The nanobody covers a largely helical surface, rich in acidic and aromatic side chains, on a zinc/iron-chelating domain-containing protein from Gloeocapsopsis. Every binding verdict here is deduced from predicted structures; nothing is measured.

Target: MATWHCVKQCGACCNLDPADRPDIEDYLSPAELELYFSMVGENGWCINYDRVTRECRIYPDRPRFCRVEPAIFQEMYSIFPEELNDFAIECCQQQISGVYGDRSLEMLRFEQATKD

Starting nanobody: DVQLVESGGGVVQPGGSLRLSCVASGYGVRHFTMGWYRQAPGKEREKVAHITPGGSTDYADSAKGRFTISRDESKNTVYLQMNSLRPEDTAAYYCRASFFWGRFQYWGQGTLVTVSS

Predicted structure:
């Protein structure tokens, strides 16, 4: 029914607040964890997030923990490719809810963009 | 949605044993890390143990050697076998299911364990 898409100018995945990721150390190598913390900027916002354009400045070169891709979700989260669509939608909804709120314009745009 | 139902709590004398159970239901729960936490009166909730979908376990220092976490994947049930119980183990015990760096967190209602003579 619903089909996942990355919604342009959403920005939710660029909020890296460690408080919202209490188990992050279980998912990242020591080097990746160091990279993650180095990217955490003011109020949790990634240092590579452009607040004017609402886009990631390094989008093509994002670390694996910033990507929604079949192989990555299988490796990091044990999600089979046939399950990716539903989990990606759920993960994005949770992130948007935490950053912007359940009744935000960003949530409305995401839900409208994923409708079939 | 994800639901967690704990059982197996009760009153036991020091040195006794109890086995807690947590039945998980909901979409995708087989991919979640399952764990037990506890909260004694006036204290903060603390981790006791967890078990990953792959079977890896982790224990708090206070639980090592006395408690064993295990998982029955066919029943989506996680167990905490508690041996050699002490009065300081008295607490409400909560089942936790987590996914995606802990972004998804689900908690049961808790089951009370009282260790007293």
């Amino acid at each position: 029914m619903a089909t996942w898409h990355c919604v342009k100018q959403c920005g939710a995945c660029c909020n890296l607040d460690p408080a919202d990721r209490p188990d992050i150390e279980d998912y990242l190598s020591p080097a990746e964890l160091e990279l993650y913390f180095s990217m955490v900027g003011e109020n949790g916002w990634c240092i590579n997030y452009d607040r004017v354009t609402r886009e990631c400045r390094i989008y093509p070169d994002r670390p694996r923990f910033c990507r929604v891709e079949p192989a990555i979700f299988q490796e990091m989260y044990s999600i089979f490719p046939e399950e990716l669509n539903d989990f990606a939608i759920e993960c994005c909804q949770q992130q948007i809810s935490g950053v912007y709120g359940d009744r935000s314009l960003e949530m409305l745009r995401f839900e409208q963009a994923t409708k079939d | 949605d994800v639901q967690l139902v704990e059982s197996g709590g009760g009153v036991v004398q020091p040195g006794g044993s109890l086995r807690l159970s947590c039945v998980a239901s909901g979409y995708g729960v087989r991919h979640f890390t399952m764990g037990w936490y506890r909260q004694a009166p006036g204290k903060e909730r603390e981790k006791v143990a967890h078990i990953t979908p792959g079977g890896s376990t982790d224990y708090a220092d206070s639980a090592k050697g006395r408690f064993t976490i295990s998982r029955d994947e066919s029943k989506n049930t996680v167990y905490l076998q508690m041996n050699s119980l002490r009065p300081e183990d008295t607490a409400a015990y909560y089942c936790r299911a987590s996914f995606f760096w802990g972004r998804f967190q689900y908690w049961g209602q808790g089951t009370l364990v009282t260790v007293s003579s």

Numbering is sequential along each chain, not by an antibody scheme. Mutated residues belong to the binder, and the partners they touch belong to the target. Each design builds on the running best, initially the starting nanobody.

Which direction does predicted binding move with Y27W/F99S/R103H? Binder Tyr27 in CDR1 touches Asp86 and Phe87. In CDR3, Phe99 lies against Tyr77, Ile79 and Phe87, while Arg103 salt-bridges Asp20.

Result: Upward, giving a new running best. The pose shifts: Trp27 packs against Asp86 and Phe87 and hydrogen-bonds Glu90, Ser99 makes little contact, and His103 hydrogen-bonds Asp20. No single mutation can be credited.

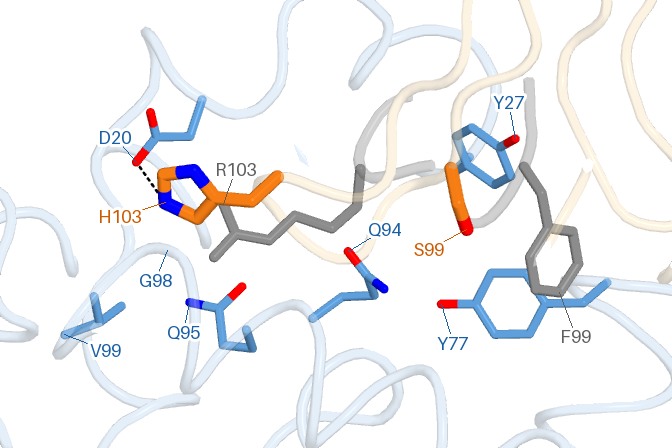
R103H and F99S near target Asp20, Tyr27 and Tyr77, with old side chains gray, new ones orange and target residues blue. Only one of the repeated predictions is pictured each time, with dashes for its possible hydrogen bonds; the text counts only contacts that most of the models share.

Is S98R likely to make the binder stickier? Ser98 in CDR3 hydrogen-bonds Asp23.

Result: No, likely about unchanged, so Ser98 stays. Arg98 salt-bridges Asp23, but binder Arg96 loses its own bridge there, suggesting an even trade.

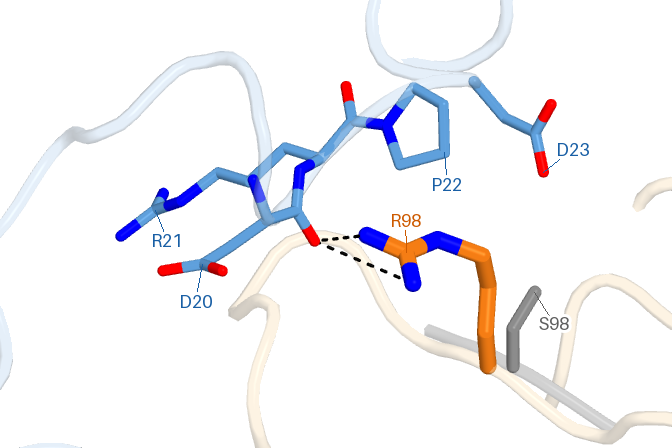
S98R beside target Pro22 and Asp23.

Is the G102D variant predicted to bind more strongly or weakly than the running best? Gly102 in CDR3 hydrogen-bonds Gln95 through its backbone.

Result: More weakly. Asp102 adds a bond to Gln95 but sits near Asp20, which binder His103 releases. Repulsion between the acids probably contributes.

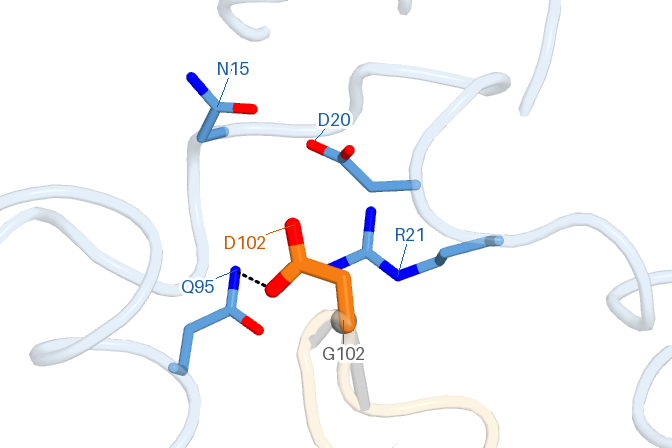
G102D among target Asp20, Arg21 and Gln95.

Is W27H/T52L/P53K expected to bind more tightly? Trp27 rests on Asp86 and Phe87. In CDR2, Thr52 touches Asp26, and Pro53 touches target Tyr27 and Tyr77.

Result: No, less tightly. His27 keeps the Glu90 bond without the packing, Leu52 still touches Asp26, and Lys53 exchanges target Tyr27 for Met76. Reduced aromatic contact may be the cost.

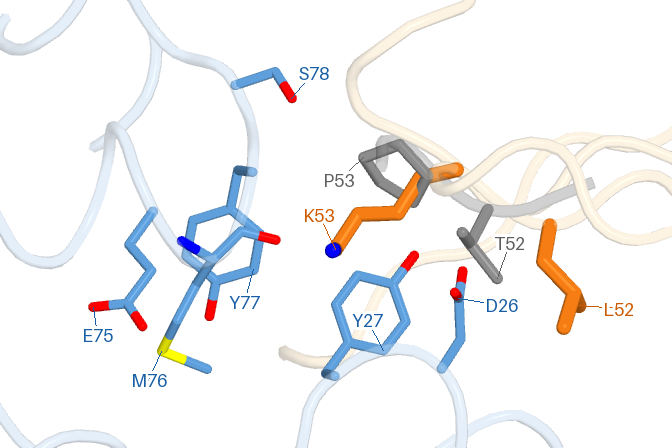
P53K and T52L near target Asp26, Tyr27, Met76 and Tyr77.

How does F100I fare in the prediction? Phe100 in CDR3 fills a pocket lined by target Arg21, Ile24, Tyr27, Leu28, Tyr36, Phe65, Met76 and Tyr77.

Result: It fares worse. Ile100 packs only against Ile24, Tyr27 and Tyr77, apparently too short to fill this largely hydrophobic space.

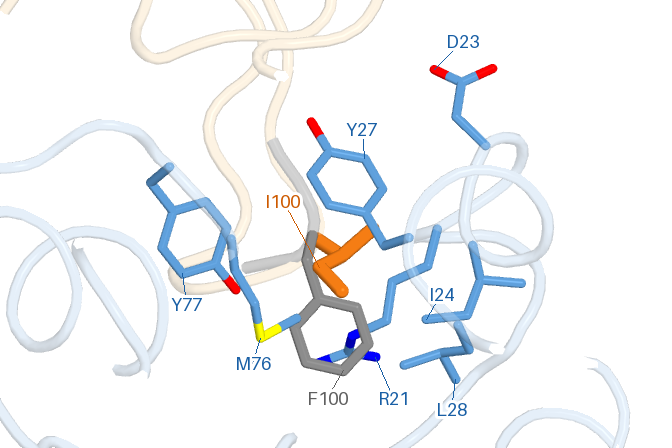
F100I among target Ile24, Tyr27, Leu28 and Tyr77.

Which way does computed binding move with T52N/S56D/F100Y? Thr52 touches Asp26, Ser56 in CDR2 has no lasting partner, and Phe100 occupies the pocket.

Result: Upward, and all three mutations carry forward. Asn52 still touches Asp26, Asp56 stays free, and Tyr100 keeps most of the pocket contacts. These similar contacts leave the gain unexplained.

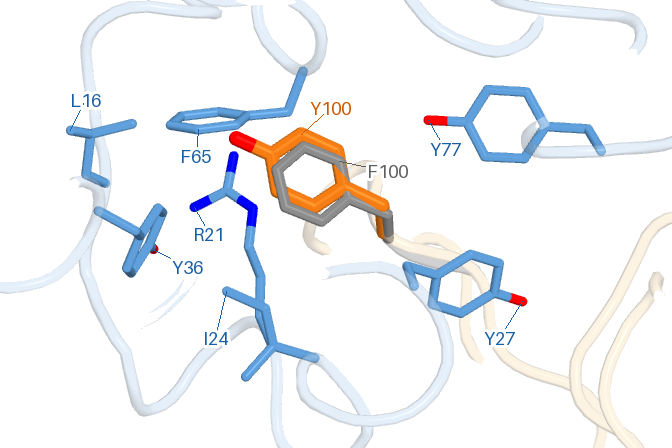
F100Y among target Ile24, Tyr36, Phe65 and Tyr77.

Is H31T/S98T/H103Y likely to make the binder stickier? His31 in CDR1 hydrogen-bonds the backbone of Tyr77 and Ser78, Ser98 bonds to Asp23, and His103 to Asp20.

Result: No, likely far less sticky. The pose shifts, with Thr31 moving to Phe87, Glu90 and Gln94, Thr98 only grazing Asp23, and Tyr103 lying against Arg21 and Gln95. Losing those polar anchors together is a plausible cause.

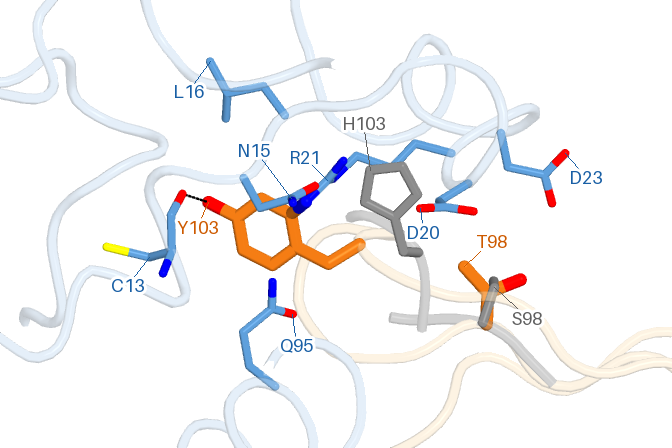
H103Y and S98T near target Asp20, Arg21 and Asp23, with the old binder overlaid on the new pose.

Is F32I a stronger or weaker binder in the model? Phe32 in CDR1 packs against Phe87.

Result: Weaker. Ile32 has no lasting partner, and neighboring binder Thr33 loses its bond to Asp26. The ring may help hold the loop in place.

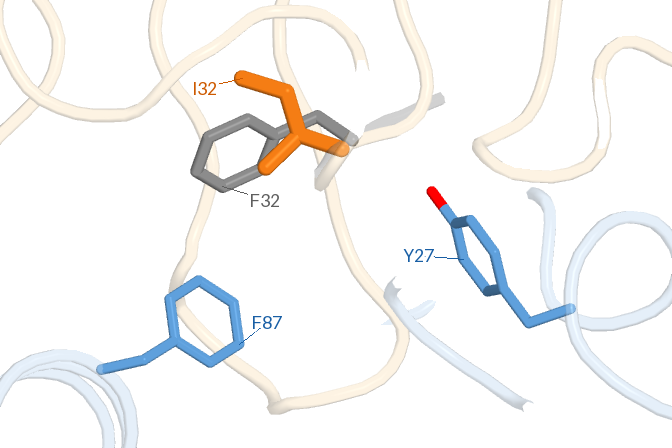
F32I near target Tyr27 and Phe87.

Is P53L predicted to bind more tightly? Pro53 lies against target Tyr27 and Tyr77, with a backbone bond to Ser78.

Result: Yes, and it becomes the running best. Leu53 gives up that bond but keeps both tyrosines, while binder Trp27 gains Ile79 and Glu83. A flexible hydrophobic residue may let the loops settle better.

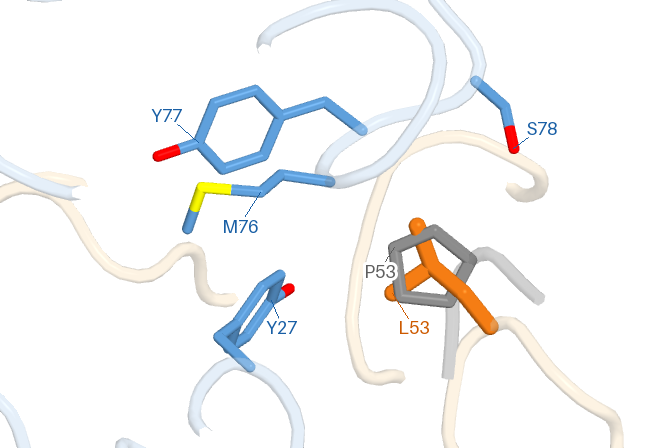
P53L beside target Tyr27, Tyr77 and Ser78.

How is H103R expected to fare? His103 hydrogen-bonds Asp20 and touches Gly98.

Result: It fares worse. Arg103 bonds to Gln95 instead and approaches the like-charged Arg21, while binder Tyr100 loses hold of Arg21 and Ile24. The longer side chain seems to unsettle the loop.

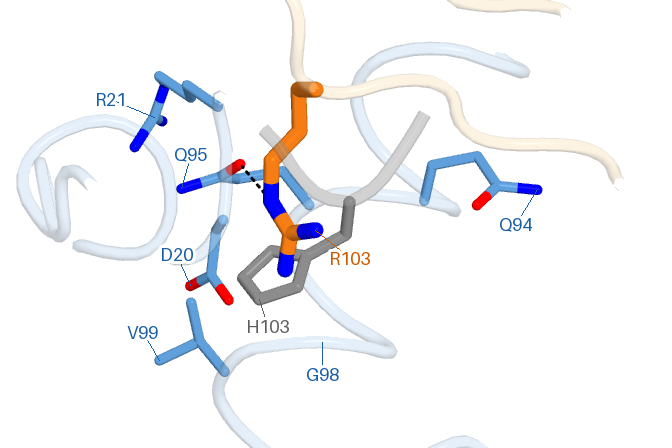
H103R near target Asp20, Arg21 and Gln95, with the old binder overlaid on the new pose.

Which direction does predicted binding take with H31S/T33V/Y100F? His31 holds the Tyr77 and Ser78 backbone and touches Ile79, Thr33 in CDR1 hydrogen-bonds Asp26, and Tyr100 fills the pocket.

Result: Downward. Ser31 retains only the Tyr77 bond, Val33 lacks a hydroxyl for Asp26, and Phe100 keeps most pocket contacts. The CDR1 losses may matter, but no mutation is isolated.

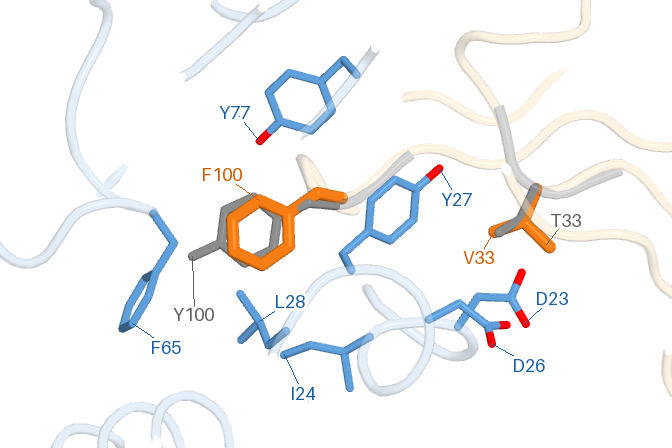
Y100F and T33V near target Asp26, Tyr27 and Phe65.

Is Y100H/G102N/Y106L likely to make the binder stickier? Tyr100 fills the pocket, Gly102 bonds to Gln95, and Tyr106 in CDR3 hydrogen-bonds Glu90 and Gln94.

Result: No, likely much less sticky. His100 makes new hydrogen bonds but no longer reaches Leu28 or Tyr36. Asn102 adds bonds to Asn15, and Leu106 only brushes Gln94. Polar bonds may be poor compensation for pocket filling.

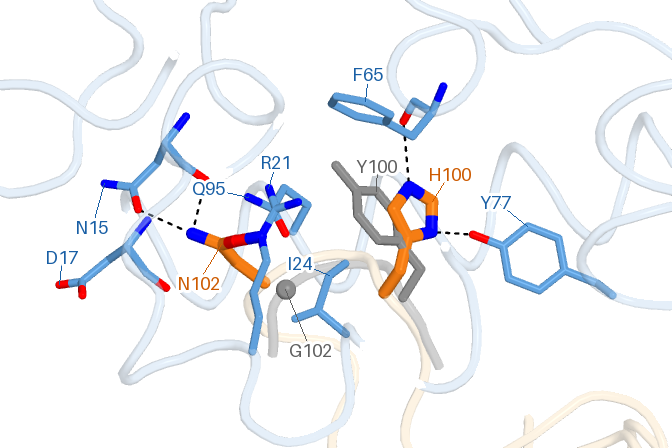
Y100H and G102N near target Asn15, Phe65 and Tyr77.

Is N52Q/F104Y/Y106F predicted to be stronger or weaker? Asn52 touches Asp26, Phe104 in CDR3 packs against Phe87, Glu90, Cys91 and Gln94, and Tyr106 bonds to Glu90 and Gln94.

Result: Neither; it is about on par, and the running best stands. Gln52 bonds to Asp26 and Tyr104 to Glu90, while Phe106 loses its bonds. Gains and losses may cancel.

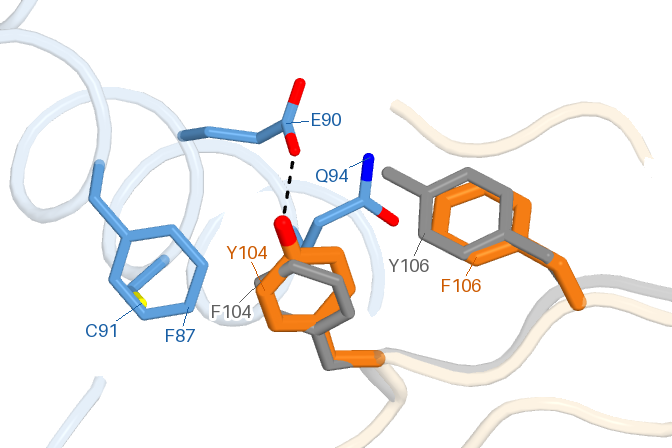
F104Y and Y106F beside target Phe87, Glu90 and Gln94.

Does T33V/Y100R/F104S bind more tightly in the model? Thr33 bonds to Asp26, Tyr100 fills the pocket, and Phe104 covers the patch around Cys91.

Result: No, far less tightly. Val33 loses the Asp26 bond, Arg100 brings positive charge near Arg21, and Ser104 hardly reaches its patch. Removing both aromatic rings is probably costly.

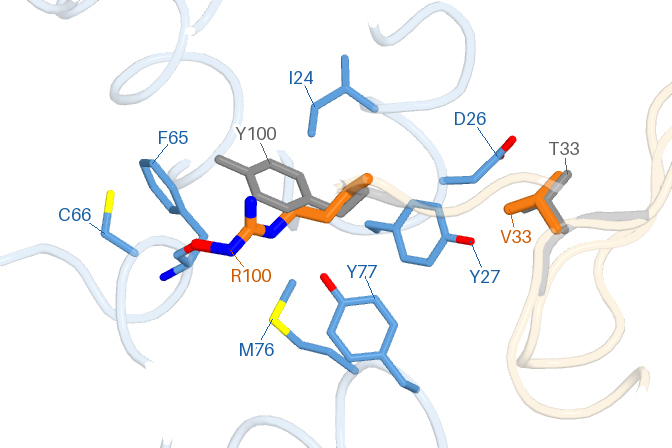
Y100R and T33V near target Asp26, Phe65 and Tyr77.

How does W27Y/N52K/H103R fare computationally? Trp27 spans Ile79, Glu83, Asp86 and Phe87 and bonds to Glu90, while Asn52 touches Asp26 and His103 bonds to Asp20.

Result: It fares far worse, although Lys52 salt-bridges Asp26 and Arg103 salt-bridges Asp20. Binder Tyr27 makes scant contact, which may compound the penalty seen with H103R alone.

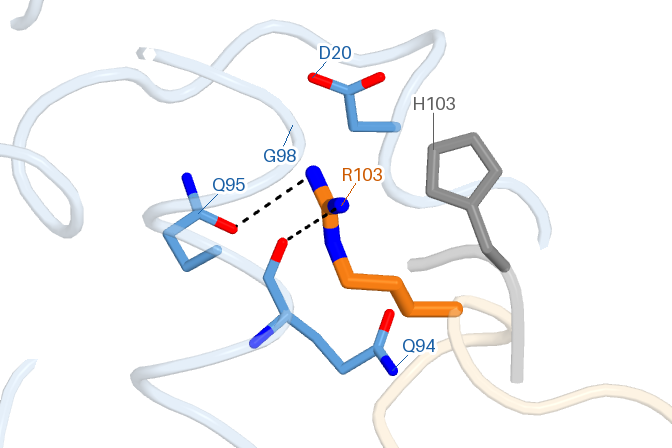
H103R near target Asp20, Gln94 and Gln95, with the old binder overlaid on the new pose.

Which way does predicted binding move with Y106N? Tyr106 hydrogen-bonds Glu90 and Gln94.

Result: Upward, making this the running best. Asn106 has no lasting target partner, so the contacts do not explain the gain. The tyrosine's bonds appear dispensable.

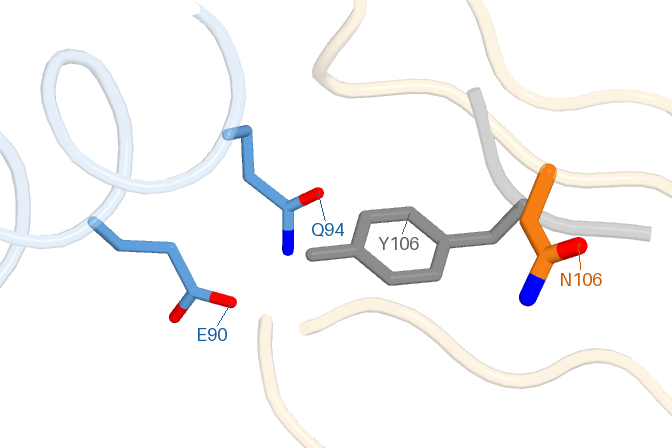
Y106N near target Glu90 and Gln94.

Is F32L likely to make the binder stickier? Phe32 now only grazes target Tyr27.

Result: No, likely far less sticky. Leu32 grazes the same residue, and the contacts change too little to explain the drop. As with F32I, a role for the ring in shaping CDR1 is plausible.

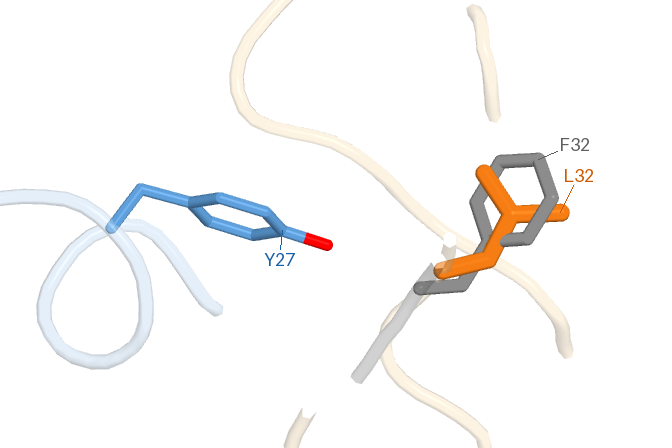
F32L near target Tyr27.

The overall best design carries Y27W/T52N/P53L/S56D/F99S/F100Y/R103H/Y106N. Its interface is confidently modelled, and it is predicted to bind far better than the starting nanobody.

Final nanobody: DVQLVESGGGVVQPGGSLRLSCVASGWGVRHFTMGWYRQAPGKEREKVAHINLGGDTDYADSAKGRFTISRDESKNTVYLQMNSLRPEDTAAYYCRASSYWGHFQNWGQGTLVTVSS

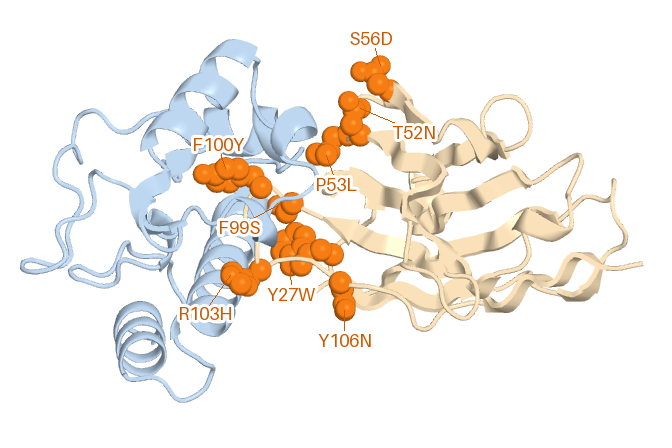
The final complex, with the target pale blue, the binder pale orange and side chains that differ from the start as orange spheres.

The predictions favor a binder built around aromatic side chains: tyrosine or phenylalanine at position 100 in the pocket, and a ring at 104 over target Phe87 and Cys91. Binder Trp101, never varied, packs against target Val68, Phe73, Tyr77 and Cys91. They also favor tryptophan at 27 along the target's Glu83 to Glu90 stretch, leucine at 53 against target Tyr27 and Tyr77, and phenylalanine at 32 despite its slight contact.

Around this core, the models keep modest hydrogen-bonding residues: binder His31 for the target backbone, Thr33 for Asp26, Ser98 for Asp23 and His103 for Asp20. Support for positions 27, 31, 33 and 104 comes only from combined mutations. Position 106 needs no target contact. The predictions argue against smaller or charged residues at 100, aliphatic replacements at 32, aspartate at 102 and arginine at 103. Although the surface is acidic, no design that introduces a lysine or arginine improves predicted binding.